Client: The target is a carrier domain-containing protein from Saccharothrix: MSSAKAVVGSILTGEFRIRPEDMKPGATLADLNIDSLTVVELIEAVGQELGVRISEHEVTQWHTIPDLVATVEAKLAQRSAEPGR

The starting design is a 65-residue minibinder: SRERERREALEAMERELRRLIREGASGSEFRPVFRFFAQLAREQGASEEELEIFRDLMLEYRAAA

The predicted pose of the binder on its target:
Amino acid sequence: MSSAKAVVGSILTGEFRIRPEDMKPGATLADLNIDSLTVVELIEAVGQELGVRISEHEVTQWHTIPDLVATVEAKLAQRSAEPGR
Amino acid sequence: SRERERREALEAMERELRRLIREGASGSEFRPVFRFFAQLAREQGASEEELEIFRDLMLEYRAAA
């Protein structure tokens, strides 16, 4: 199973057409020209692919790609724990 | 005029997105239409306030799903 980082990266470079060379560790989503409208498109796309729900209050254009990946990882961990078994 | 035509186009996009939300469109149906309309709205020179309408529509969709 692909890591959350790999899936997020694939969506960014594919669907949202971000150049891999622009994806610097400290760059915010805004630095990549991802505005507040595109952020909600992005979290919807990532959420649909991974089966998690990411709130627009948890990820903004002022966050970095590592911040987004960390949020996704937390959501996946929560989903795995929720069945109660 | 060009401004009136632009506003009418944006309103038509908004109506269509609201229709898709009302009809319960799946994510695979809604997202491509939304992305196309958002890109078209930017090409038509939509203001930040007008683009906020599109952001709010995505949030409505996400809340309904």

What is the site like?

Consultant: Every structure and outcome here is a model's prediction, not an experimental result. The target offers a hydrophobic patch, Leu37, Val40 and Ile43, among the acidic Glu15, Asp35, Glu41, Glu44 and Glu56. The binder's second and third helices cover the patch, while its Arg31, Arg35, Arg42 and Arg62 pair with the acids.

Client: Does Arg62Gln, in the third helix, give better predicted affinity than the starting design has?

Consultant: No, far poorer predicted affinity. Arg62 forms salt bridges with target Glu44 and Glu56, rests against Ile43 and hydrogen-bonds to the Ile54 backbone. Glutamine manages only a hydrogen bond to Glu44, which suggests that arginine's charge and reach both matter.

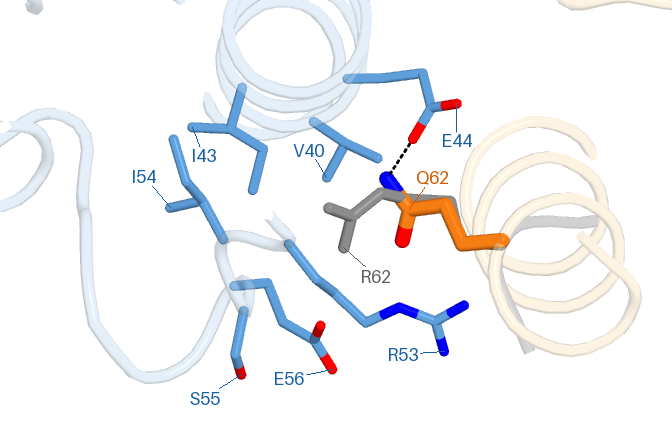
Arg62Gln is shown with the old side chain gray, the new one orange and target residues, including Ile43, Glu44 and Glu56, blue. The close-ups each come from a single predicted structure, whose polar contacts are dashed; some don't hold up in repeat predictions, and the text doesn't count them.

Client: Is Leu40Gln, in the second helix, an upgrade over the running best?

Consultant: No, it's a predicted downgrade. Neither side chain has a lasting contact with the target, so the contacts don't explain the loss.

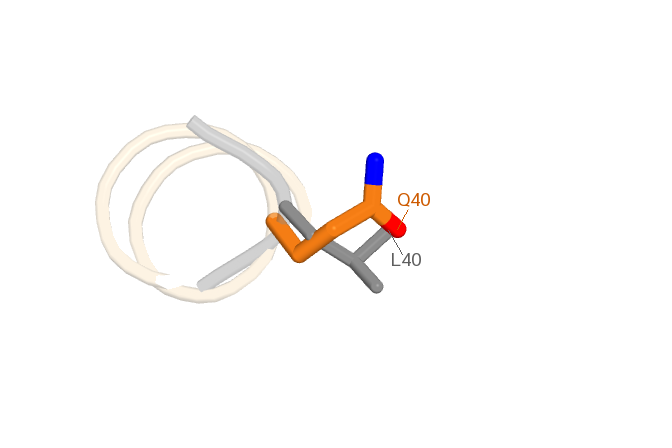
Leu40Gln is shown with no target residue close enough to draw.

Client: Is Leu57Ala, in the third helix, modelled to bind tighter or looser?

Consultant: Much looser, as modelled. Neither residue engages the target. Elsewhere, binder Arg55 loses its hold on target Ser36 and binder Arg35 settles against target Glu41, so the effect may be indirect.

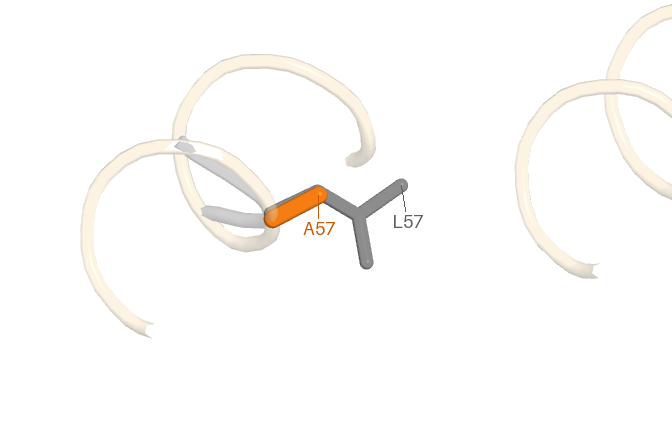
Leu57Ala appears without any target residue in range.

Client: What is your estimate for Gly27Ser in the second helix, with Arg55Lys and Leu57Ala in the third?

Consultant: They strengthen binding, by this estimate, and become the running best. Gly27 only grazes target Gln48, whereas serine lies against it and hydrogen-bonds to Glu44. Lys55 keeps arginine's packing on target Leu37 and Val40 but gives up Ser36, and binder Arg31 and Arg35 lose hydrogen bonds. The serine hydroxyl plausibly helps, but no edit can be credited alone. Notice that Leu57Ala, harmful by itself, is carried forward in this company.

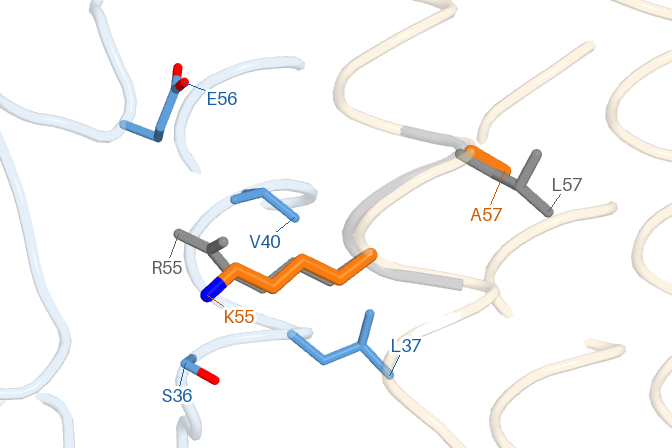
Arg55Lys and Leu57Ala are shown with target Ser36, Leu37, Val40 and Glu56.

Client: Is the variant with Ser27Arg, Arg31Ser and Met58Lys predicted to be the better binder?

Consultant: No, predicted far worse. It has no reliable placement on the target, so I can only say what is removed: Ser27's hydrogen bond to target Glu44, Arg31's salt bridge to target Glu15, and Met58's packing against target Val40, Glu41 and Glu44. Any of these losses could contribute.

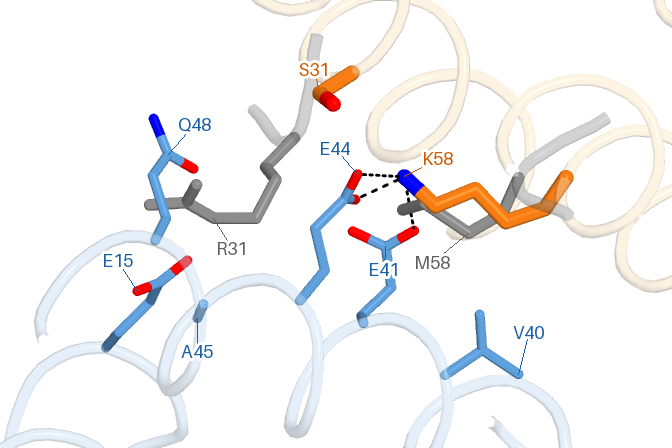
Met58Lys and Arg31Ser are shown with target residues including Glu15, Val40, Glu41 and Glu44.

Client: Does Gln39Asp, in the second helix, give better predicted affinity?

Consultant: No, about equal predicted affinity, so it isn't kept. Binder Arg35 picks up contacts with target Glu15 and Phe16, but position 39 stays off the interface, which may be why an acid is tolerated there.

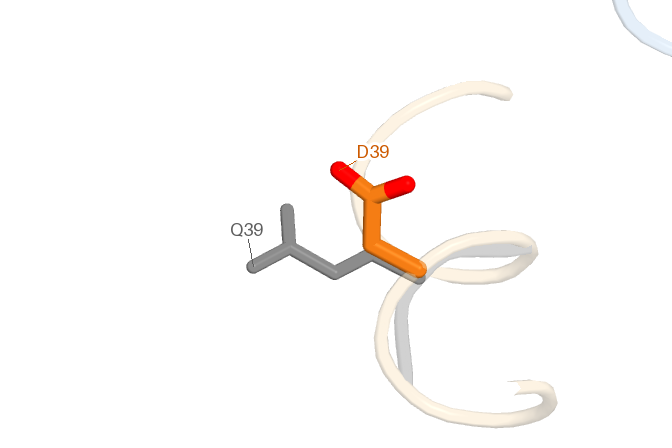
Gln39Asp is shown with no target residue near enough to include.

Client: Is Arg35Met, in the same helix, an upgrade?

Consultant: No, it's a large predicted downgrade. Arg35 bridges target Glu15 and Glu41. Methionine can lie against target Phe16 and Glu41, but has no charge to offer. Packing apparently cannot replace those salt bridges.

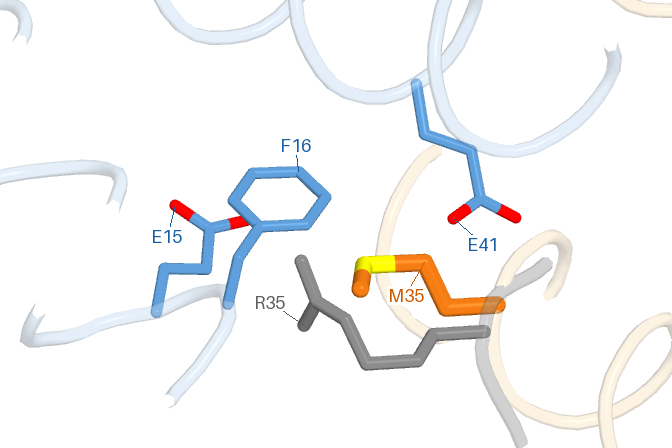
Arg35Met is shown beside target Glu15, Phe16 and Glu41.

Client: With Arg35Asp, Glu48His and Arg62Met, is the expected binding tighter or looser?

Consultant: It's expected to be far looser, and the binder sits differently. The salt bridges of both arginines disappear. Binder Asp35 hydrogen-bonds around target Ser36 and Leu37 but lies near the target's own Asp35, a like charge. Met62 moves to target His57 and Thr60, and binder position 48 has no stable contact either way. Losing both positive anchors probably lets the binder shift.

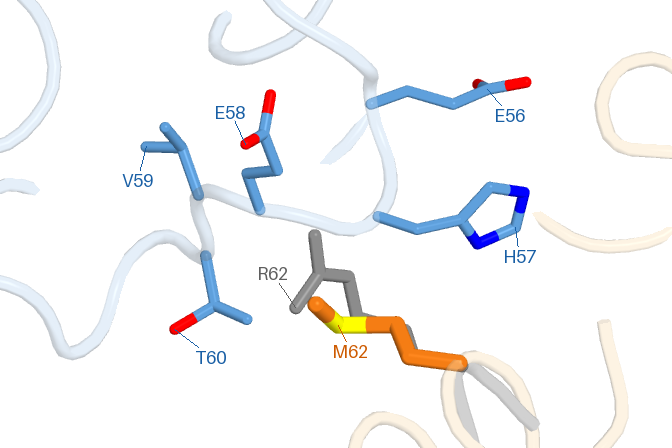
Arg62Met is shown with target Glu56 through Thr60, the old binder laid onto the new pose.

Client: Would you estimate that Met13Gly, in the first helix, strengthens, weakens or preserves binding?

Consultant: Strengthens, by this estimate, and it joins the running best. Neither residue holds a contact with the target, and binder Phe54 eases away from target Leu37. The contacts don't account for the gain, and since glycine usually destabilizes helices, I wouldn't generalize from it.

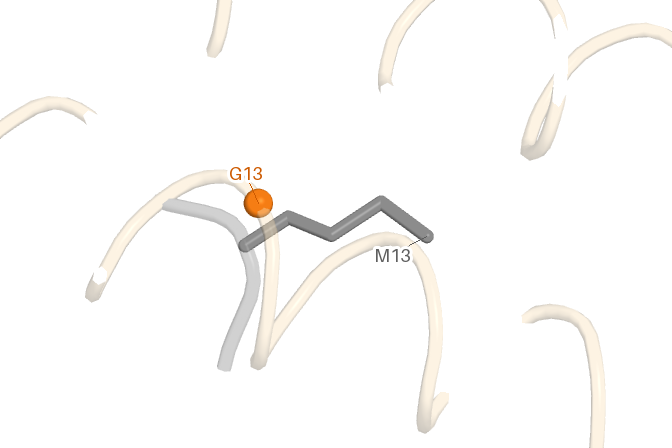
Met13Gly is shown with no target residue within drawing distance.

Client: Is the combination of Ser26Pro, Pro32Arg and Leu40Gln predicted to bind better?

Consultant: No, predicted comparable, and the running best stands. Binder position 26 is in a loop and the others are in the second helix, all without lasting target contacts. The earlier cost of Leu40Gln doesn't show, perhaps because of its partners or the changed background.

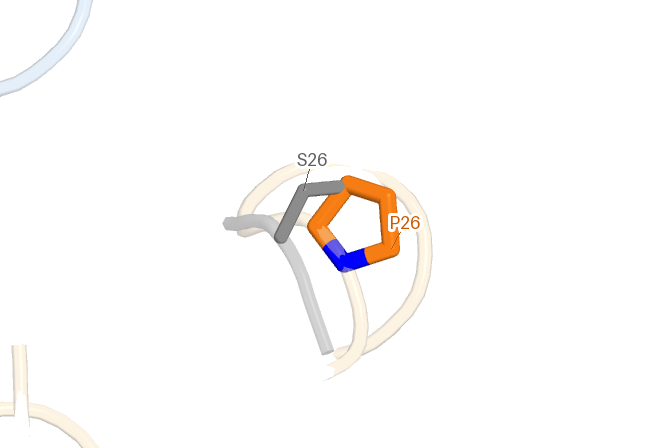
Ser26Pro appears with no target residue close enough to show.

Client: Do Ser28Lys, Leu40Gln and Asp56Gln together give better predicted affinity?

Consultant: No, about equal predicted affinity, so they are set aside. None of these helical positions engages the target before or after. The binder becomes more positive, but charge without a partner seems to do little, even against an acidic site.

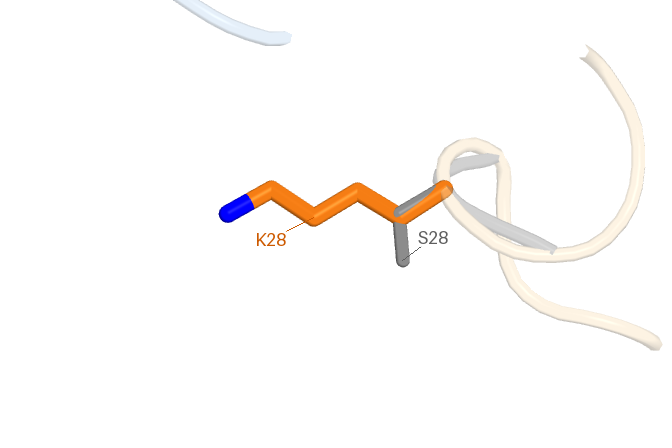
Ser28Lys is shown without target residues, none being near enough.

Client: Is the set Ser27His, Leu51Trp and Leu59Arg an upgrade?

Consultant: No, it's a steep predicted downgrade, with the binder repositioned. His27 just brushes target Glu15, losing serine's contacts with Glu44 and Gln48. In the third helix, Trp51 leaves target Leu37 for Val40 and Glu56. Arg59 trades leucine's packing on target Glu56 for a salt bridge to Glu44, close to the target's positive Arg53. These larger side chains may not fit the original arrangement.

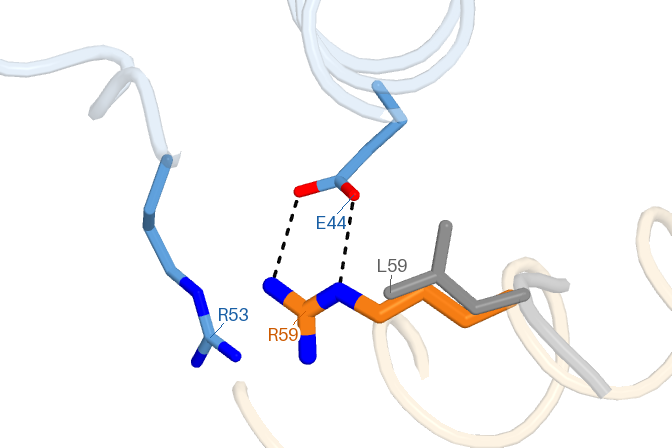
Leu59Arg is shown with target Glu44 and Arg53, the old binder laid onto the new pose.

Client: Relative to the running best, is Arg62Glu modelled as tighter or looser?

Consultant: Looser, as modelled. Glutamate still touches target Glu44, but puts a like charge where the salt bridge was and loses target Ile43, Arg53 and Ile54. New contacts elsewhere, including binder Lys55 pairing with target Glu56, evidently don't make up for it.

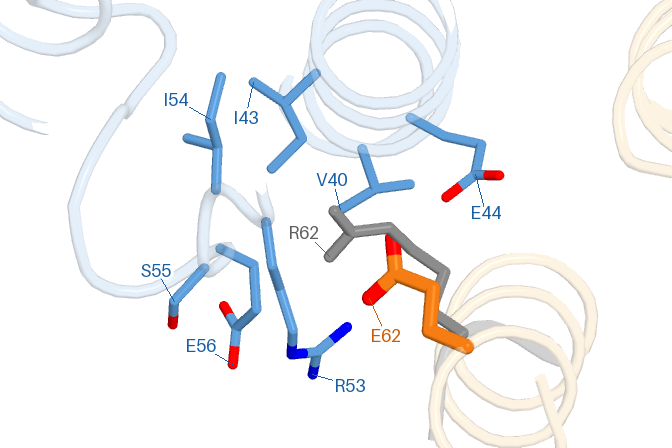
Arg62Glu is shown with target residues including Ile43, Glu44, Arg53 and Ile54.

Client: What is your estimate for Glu48Thr, Leu51Phe and Tyr61Arg, all in the third helix?

Consultant: They greatly weaken binding, by this estimate. Binder position 48 remains out of contact, Phe51 rests on target Leu37 as leucine does, and Arg61 forms a salt bridge with target Glu44, which tyrosine only skims. These contacts don't explain the drop, but they show that an added salt bridge doesn't guarantee a better design.

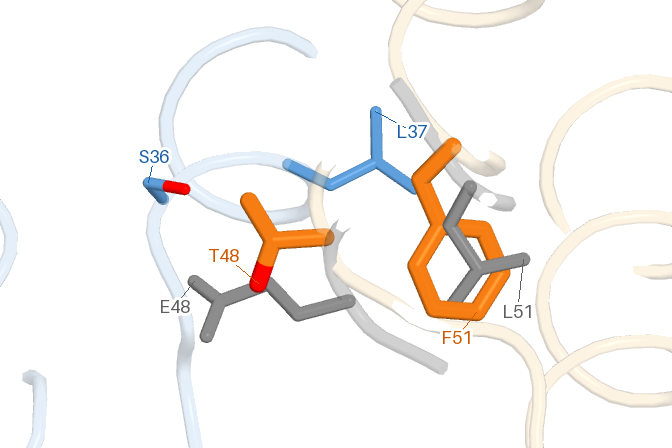
Leu51Phe and Glu48Thr are shown with target Ser36 and Leu37.

Client: Is the Ser27Lys variant predicted to be the better binder?

Consultant: No, predicted far worse. Lysine stays against target Gln48 and replaces the hydrogen bond to Glu44 with a salt bridge. However, target Glu41 loses its salt bridge to binder Arg35 and its packing with binder Met58. The long side chain may gain its own pairing at its neighbours' expense.

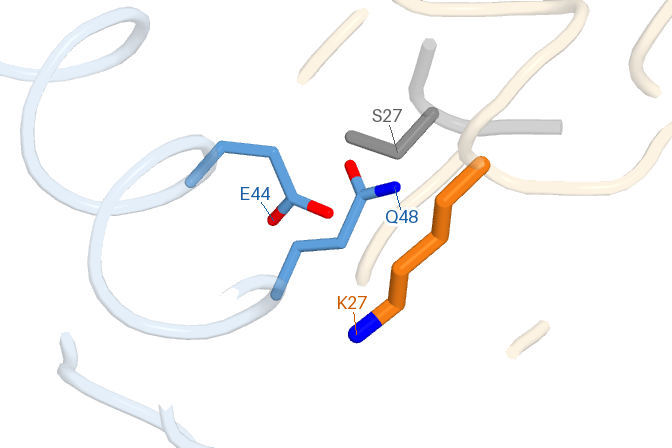
Ser27Lys is shown beside target Glu44 and Gln48.

Client: Does Met58Phe, in the third helix, give better predicted affinity?

Consultant: No, far poorer predicted affinity. Both side chains lie against target Val40, Glu41 and Glu44, and binder Leu59 now reaches Val40 too, so the contacts offer no clear cause. Perhaps flexible methionine follows this surface better than a rigid ring can.

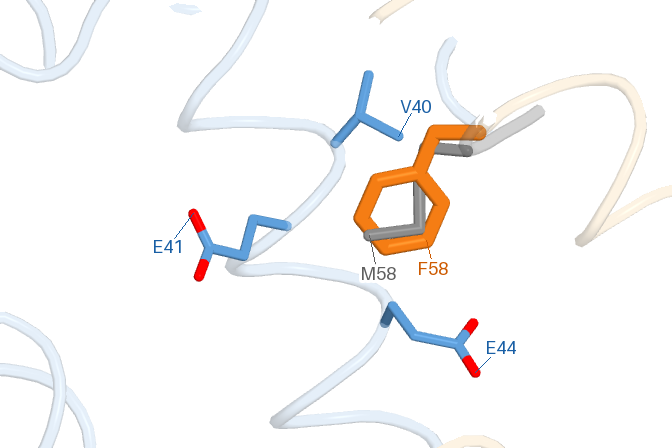
Met58Phe is shown with target Val40, Glu41 and Glu44.

Client: Is the trial with Arg42Tyr, Phe54Met and Leu59Asn an upgrade?

Consultant: No, it's a large predicted downgrade. Arg42, in the second helix, pairs with target Asp35 and hydrogen-bonds to Thr38, while tyrosine hardly reaches Asp35. Met54 sits more fully on target Leu37, but Asn59 only skims target Val40 and Glu56. The lost salt bridge and leucine packing are plausible causes, though this trial cannot separate them.

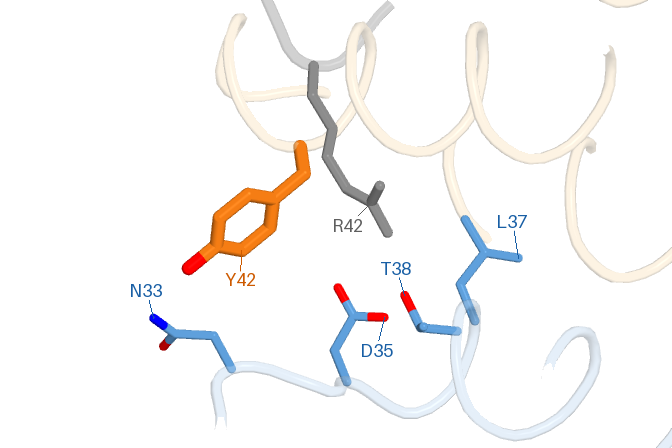
Arg42Tyr is shown with target Asn33, Asp35, Leu37 and Thr38.

Client: With Glu48Gln, Lys55Trp and Arg62Leu, is the expected binding tighter or looser?

Consultant: It's expected to be far looser, and no dependable bound arrangement emerges. Binder Glu48 has no regular contact to lose, but tryptophan adds bulk where Lys55 lies on target Leu37 and Val40, and Leu62 cannot form a salt bridge with target Glu44. That fits the other Arg62 replacements, although the blame may be shared.

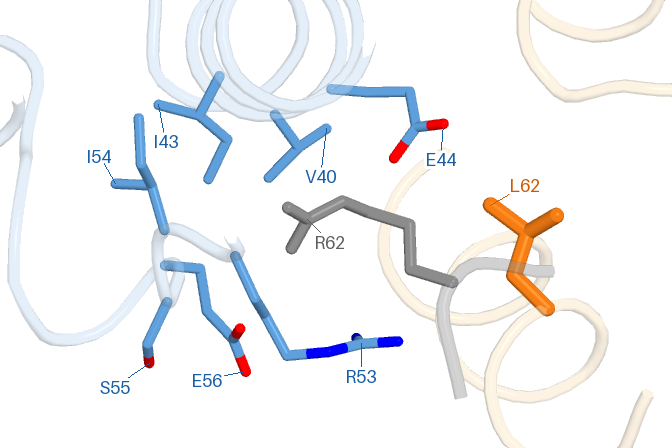
Arg62Leu is shown with target residues including Ile43, Glu44 and Arg53, the variant laid onto the earlier design's pose.

Client: Which design is best overall?

Consultant: The one carrying Met13Gly, Gly27Ser, Arg55Lys and Leu57Ala: SRERERREALEAGERELRRLIREGASSSEFRPVFRFFAQLAREQGASEEELEIFKDAMLEYRAAA

It is predicted to bind far better than the start, with a confidently modelled interface.

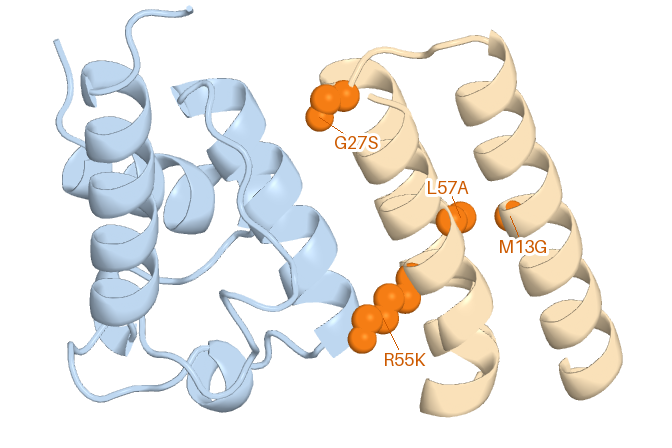
The whole final complex is shown with the target pale blue, the binder pale orange and side chains that differ from the start as orange spheres.

Client: What does this target want from a binder?

Consultant: The predictions favor arginines placed to meet particular acids. Single edits support binder Arg35, facing target Glu15 and Glu41, and binder Arg62, facing target Glu44. Binder Arg31 and Arg42 pair with target Glu15 and Asp35, though they are only ever changed alongside other edits.

They also favor covering target Leu37 and Val40 with binder Phe34, Leu51, Met58 and the carbon chain of Lys55, with Leu59 against target Glu56. At binder position 27, a small polar serine suits target Glu44 and Gln48 better than lysine does.

The predictions argue against neutralizing or reversing the anchoring charges, putting a long side chain at 27 or phenylalanine at 58, and adding salt bridges that disturb existing ones. Positions away from the interface can help or hurt, so each needs judging in its current background.